# An antibody Fv against an actinomycete ester cyclase

The binder covers a surface of ester cyclase from Actinomycetes where strands rich in threonine and valine meet loops and helices bearing charged residues. All structures and outcomes here come from a computational model, not from an assay.

Target: MTMDSPQKAAIAQAWARAWDDGDVDALDDLLAPGFTRRTQGSKTSLSADELKKEIRATREAFPDLVTTIDEIVLDGDRVAIFWTSTGTHQAELLGIPATRRKVVTYGSNLCTLSDGKLTDERVTWDPRHLLTALGISTVRHD

Starting Fv: VH: DVQLQESGPSLVKPSQTLSLTCSVTGDSKNIGGWSWIRKFPGNRLEYMGYVLKTGSADYNPSLKSRISITRDTSKNQYYLDLNSVTTEDTATYYCANIKLSYWGQGTLVTVSA VL: DIVLTQSPATLSVTPGNSVSLSCRASQSVIPFVHWYQQKSHESPRLLIKATSQLQSGIPSRFSGSGSGTDFTLSINSVETEDFGMYFCQQNEGGVYTFGGGTKLEIK

Folding the sequences together gives this model.
């Protein structure tokens, strides 16, 4: 049981419209008022509007960005989203000028669902693949 | 929704430069770059290259010595110039967004004396 | 460079039957292989992105799968409107490459 659920289908559709098509306002049908997003280990969180700005900035850095949802697990009011993304680094990112390198990133989001909408999202992803692809995670010994 | 239209000559003589225009209408604010693709007789597709909104471009290595892809964002137009054409450049030419999800209808260009 | 080999080159099928089209990469790729349909006198149309993501407006009889070097486009119960050319495409390494195509035709 994967995309048979109306909840899973709605999440996947809004995700693709926002991340792949740049229609960030598609998230308005998915995100509850007061929605927050936090990357695991960060002390700061993003509002829905701040997430939309981050999506736009990511798409500028990776104009060919393609995302896929590998799996959605729905258990009661908890949603786990496993994803893969790829793109070519074409604009400044993390202070690094465009490298034209292909980047593949994997991660997961743990979300809470209330009344058909997401109230919060906690993102876990491994930055090593991004940093290695950008050529900035090299010397650690000296 | 986005609409793309190729325009330019349908016949070009060998050794000349093939110049095509892609005109874009509709809501393209979320599209960061534009591509040119061609289809040869025999149904083989070849990606030619792209130009980003920033003006940065990248090309198929097989064409790099004779191709230029440029843009005029004020006109929402994107251009292909292919120098020193031969009969082997006879193909249908398409413009598309960089992710290849929106395509123009294509224009057949014949290279013949 | 990564070469995509599609097989068969031509596939004849009676409407109502199901088919699978093969796309083989010359080396393992991230499963971001895309599939396009091109009918006579039309532009290519994106059917499936990222191996299995069916695009809006594409009938659910189309599906995609695969990983590594082997990727498949499946059409369950082919309809007469499905005949035409099918291409796979990838862009790992920054250069977009297309397969040579499979022509789906009526038997």

Numbering runs sequentially along each chain rather than by an antibody scheme. Each trial mutates the parent sequence, the best design so far, and is compared with it.

## Light-chain framework and CDR-L3

Trial 1, heavy-chain Ala57→Gly + light-chain Lys49→Asn, ranks far lower. In the parent sequence, framework Lys49 forms a salt bridge with target Asp20, while Ala57 only grazes target Arg100. Neutral asparagine cannot keep that charge pair, a plausible cause, but the variant has no reliable pose and glycine may also loosen CDR-H2.

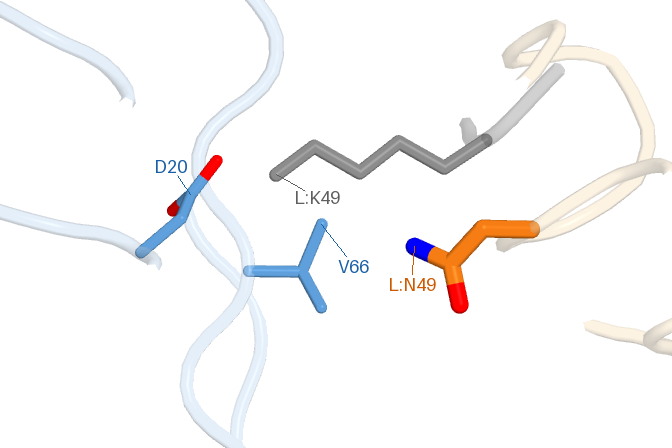
Light-chain Lys49→Asn, with the old side chain gray, the new one orange, and target Asp20 and Val66 blue. Here and below, any dashes link polar atoms that lie close in one sampled model; only those that persist from model to model count as bonds in the text.

In trial 2, light-chain Glu92→Met raises predicted affinity and is carried forward. The CDR-L3 glutamate scarcely reaches target Lys102, whereas methionine lies against target Thr86, Lys102 and Val103, suggesting that a flexible nonpolar side chain suits this patch. Light-chain Tyr96 gains a hydrogen bond to target Asp64, although some other light-chain contacts lapse.

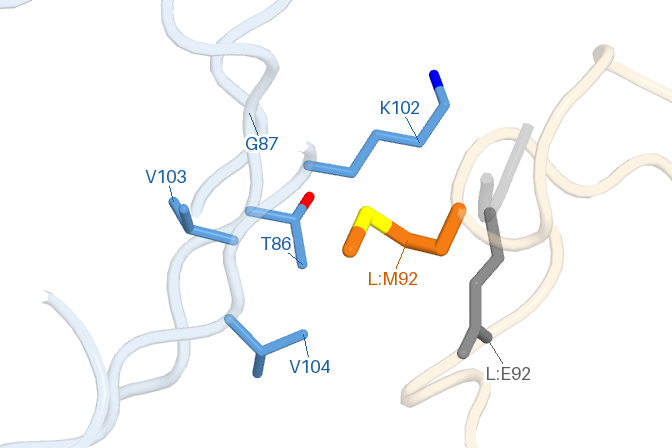
Light-chain Glu92→Met beside target Thr86, Lys102, Val103 and Val104.

## CDR-H2, CDR-H3 and the light-chain loops

Trial 3, heavy-chain Tyr50→Asn + Lys99→Leu, ranks lower. Asn50 loses the tyrosine's hydrogen bond to target Gln90. In CDR-H3, Leu99 still rests on target Asp64 but lacks the amine that bonds to the backbone of target Asp20 and Leu65. Either loss could be responsible.

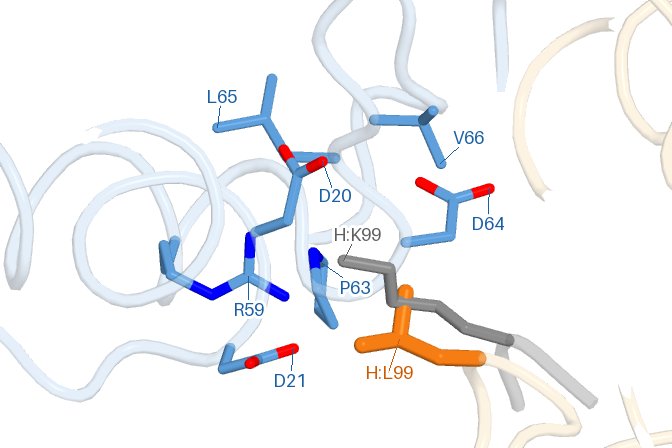
Heavy-chain Lys99→Leu among target Asp20, Arg59, Asp64 and Leu65.

Light-chain Pro31→Lys + Phe32→Leu, trial 4, leaves the ranking about level and is not kept. In CDR-L1, position 31 leaves target Thr86 and Val104, and the smaller Leu32 holds target Val66 and Thr86 but not Thr68. Light-chain Ile30 picks up target Val104, which may partly compensate.

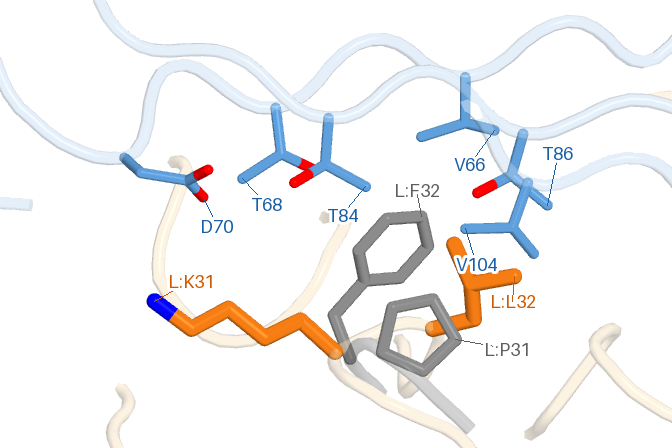
Light-chain Pro31→Lys + Phe32→Leu with target Val66, Thr68, Thr86 and Val104.

With heavy-chain Leu52→Phe + light-chain Asn91→Lys, trial 5 is far less likely to bind, by the model. Phe52 keeps leucine's contacts with target Pro63 and Gln90 and adds Asp64 and Thr88. Lys91 trades a backbone hydrogen bond to target Lys102 for a salt bridge with target Asp64. However, heavy-chain Tyr50 loses its bond to Gln90 and light-chain Met92 leaves target Lys102 and Val103, so the larger residues may displace their neighbours.

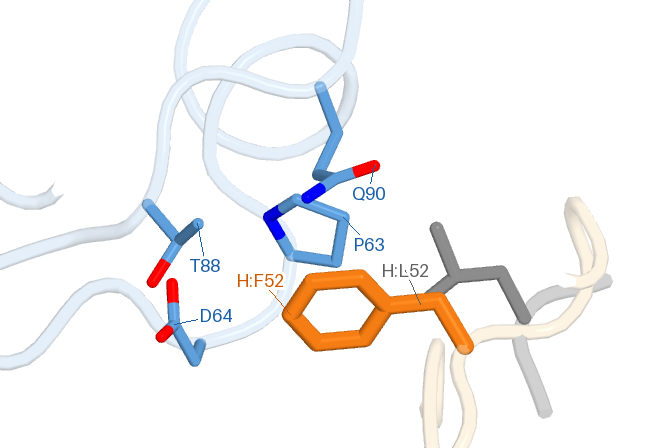
Heavy-chain Leu52→Phe beside target Pro63, Asp64, Thr88 and Gln90.

Trial 6, heavy-chain Tyr50→Phe + light-chain Tyr96→Phe, has lower predicted affinity. The rings remain, but without hydroxyls their respective hydrogen bonds to target Gln90 and Asp64 disappear. At least one of these bonds probably matters.

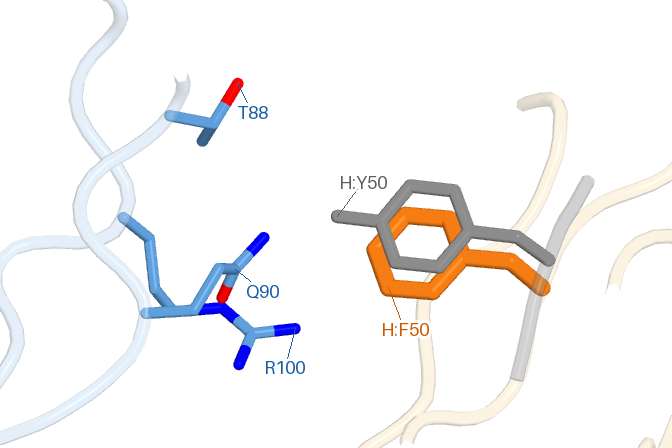
Heavy-chain Tyr50→Phe with target Thr88, Gln90 and Arg100.

Heavy-chain Leu52→Val + Ser56→Thr ranks about the same in trial 7, so the parent sequence stands. Valine retains target Pro63 but falls short of Gln90, and threonine gives up serine's hydrogen bond to target Arg100. The lost contacts appear dispensable here.

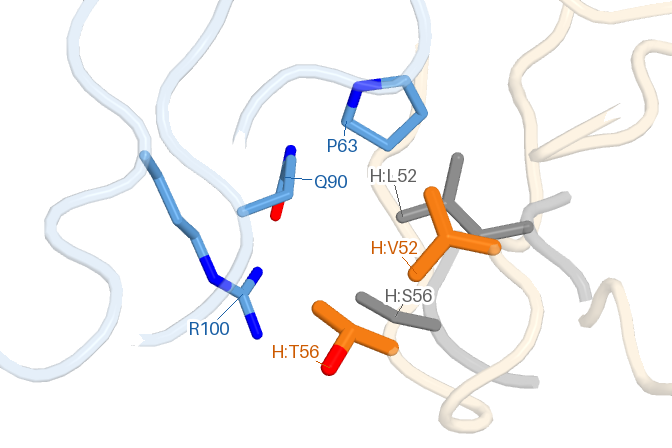
Heavy-chain Leu52→Val + Ser56→Thr near target Pro63, Gln90 and Arg100.

In trial 8, light-chain Phe32→Glu + Ser52→Tyr lowers predicted affinity sharply. Glu32 hydrogen-bonds to target Thr86 and pairs with target Lys102, but the ring's packing across target Val66, Thr68 and Thr86 is gone. Charge seems a poor substitute for that nonpolar cover, although the CDR-L2 mutation also removes a bond to the backbone of target Met1.

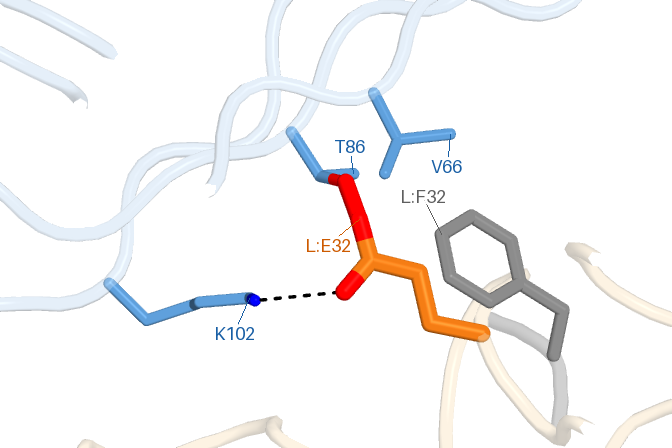
Light-chain Phe32→Glu with target Val66, Thr86 and Lys102, the old binder overlaid on the new pose.

Trial 9, heavy-chain Leu52→Tyr + light-chain Gly94→Asn, ranks far lower. Tyr52 keeps target Pro63 and Gln90 and adds a hydrogen bond to the latter, while position 94 only brushes target Lys102 before and after. The contacts do not explain the drop.

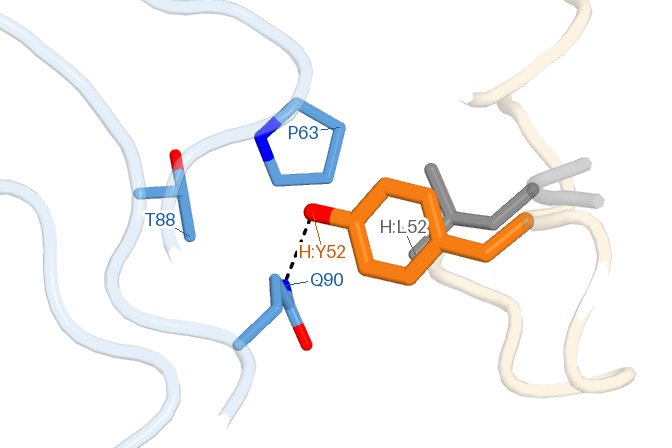
Heavy-chain Leu52→Tyr beside target Pro63, Thr88 and Gln90.

Heavy-chain Ala57→Pro + light-chain Pro31→Lys, trial 10, ranks higher and becomes the parent sequence. Position 57 stays at the fringe of target Arg100, and Lys31 exchanges proline's packing for glancing contact with target Thr68 and Asp70. Light-chain Ile30 gains target Val104 and light-chain Phe32 gains target Thr84 and Ser85, while light-chain Met92 loses target Lys102 and Val103. A reseated CDR-L1 or a stiffer CDR-H2 could account for the gain.

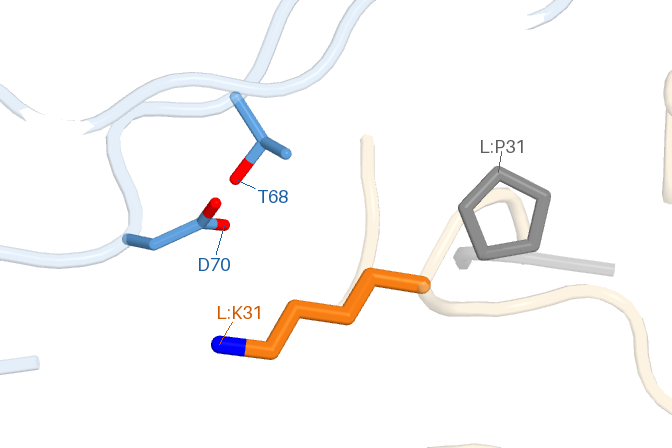
Light-chain Pro31→Lys with target Thr68 and Asp70, the old binder overlaid on the new pose.

## CDR-H1 and its neighbours

Trial 11, heavy-chain Gly32→Leu + Tyr50→Ile, is more likely to bind, by the model, and both mutations are kept. Where glycine hardly meets target Pro63, leucine packs against it and target Arg59, probably filling unused space. Ile50 cannot hydrogen-bond to target Gln90, but heavy-chain Asp58 takes over that bond, which may make the tyrosine expendable.

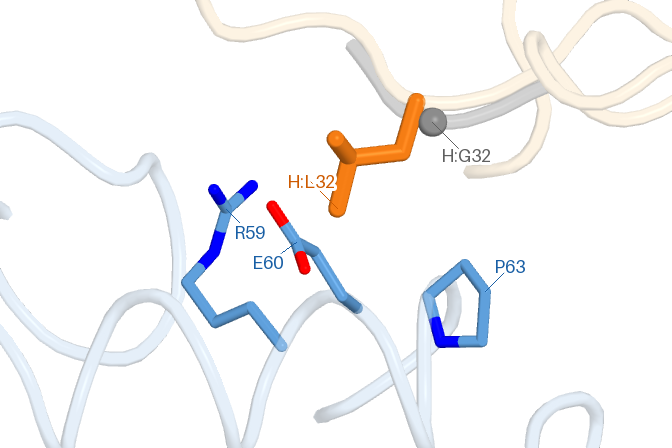
Heavy-chain Gly32→Leu beside target Arg59, Glu60 and Pro63.

With heavy-chain Asn30→His + Leu32→Gly in trial 12, predicted affinity is much lower. His30 loses asparagine's contact with target Gly22 and its backbone hydrogen bond to target Arg59. Glycine removes the packing against target Arg59 and Pro63, and heavy-chain Asp58 loses its bond to target Gln90. Both CDR-H1 mutations may contribute.

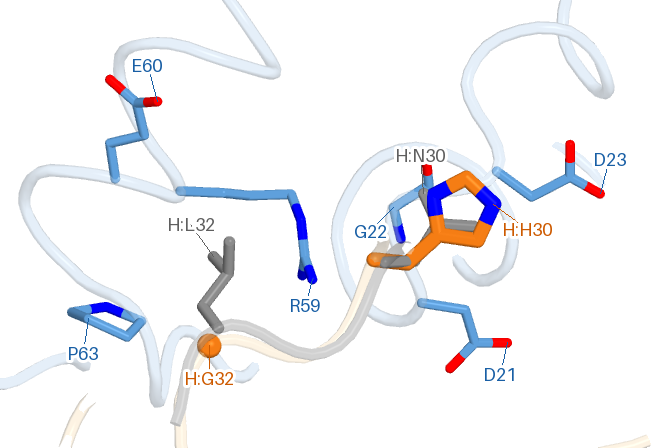
Heavy-chain Asn30→His + Leu32→Gly with target Asp21, Gly22, Arg59 and Pro63.

## The rim of the interface

Trial 13, heavy-chain Pro57→Met, ranks level with the parent sequence and is not adopted. Both residues hydrogen-bond to target Arg100 through the backbone, which may explain why the exchange matters little.

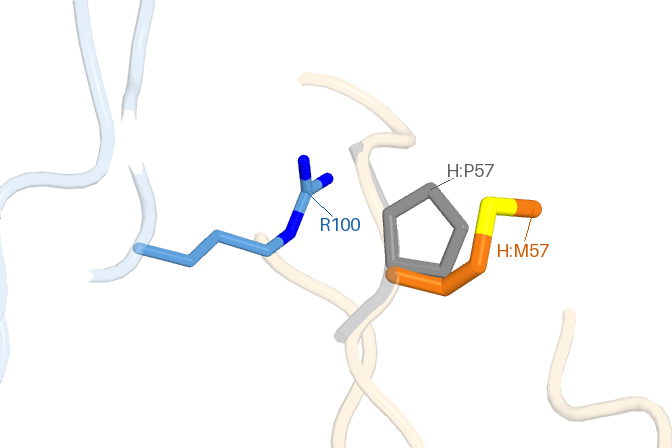
Heavy-chain Pro57→Met next to target Arg100.

Light-chain Lys31→Arg leaves predicted affinity essentially unchanged in trial 14, and lysine stays. Lysine skims target Thr68, and arginine only skims target Met1, Thr68 and Asp70, so neither positive side chain appears to find a firm partner.

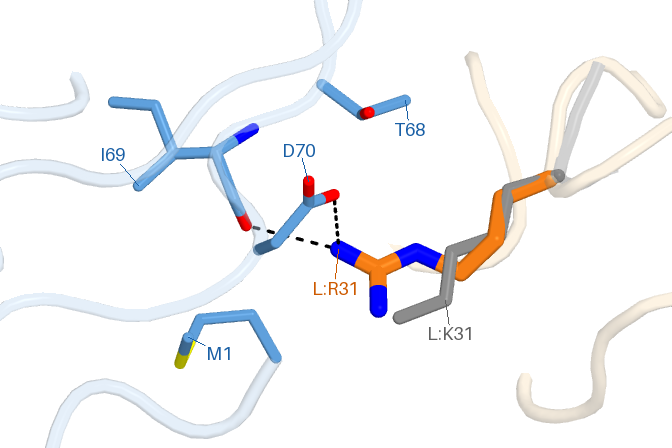
Light-chain Lys31→Arg near target Met1, Thr68 and Asp70.

## The whole interface

The best design comes from trial 11 and ranks far higher than the start. It carries heavy-chain Gly32→Leu + Tyr50→Ile + Ala57→Pro and light-chain Pro31→Lys + Glu92→Met.

Final Fv: VH: DVQLQESGPSLVKPSQTLSLTCSVTGDSKNILGWSWIRKFPGNRLEYMGIVLKTGSPDYNPSLKSRISITRDTSKNQYYLDLNSVTTEDTATYYCANIKLSYWGQGTLVTVSA VL: DIVLTQSPATLSVTPGNSVSLSCRASQSVIKFVHWYQQKSHESPRLLIKATSQLQSGIPSRFSGSGSGTDFTLSINSVETEDFGMYFCQQNMGGVYTFGGGTKLEIK

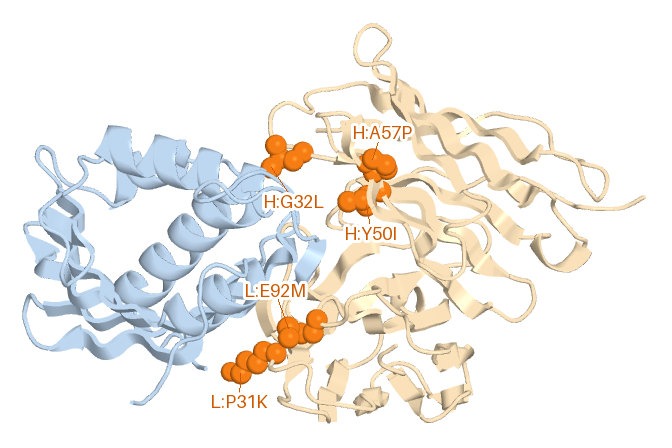
The final complex, with the target pale blue, the binder pale orange and the side chains that differ from the start as orange spheres.

The predictions favor nonpolar cover for the target's strands: methionine at light-chain 92, the only improvement traced to a single mutation, and a hydrophobic residue such as phenylalanine at light-chain 32. Around target Pro63, they favor aliphatic side chains at heavy-chain 32 and 52.

Paired mutations suggest keeping the polar partners too: light-chain Lys49 for target Asp20, light-chain Tyr96 for target Asp64, heavy-chain Lys99 for the target backbone, heavy-chain Asn30 beside target Gly22, and a hydrogen bond to target Gln90. Heavy-chain 57 and light-chain 31 tolerate some variation.

Aromatic rings at heavy-chain 52, glutamate at light-chain 32 and lysine at light-chain 91 are best avoided, although none is tested alone. Each makes new contacts, yet each belongs to a design with far lower predicted affinity.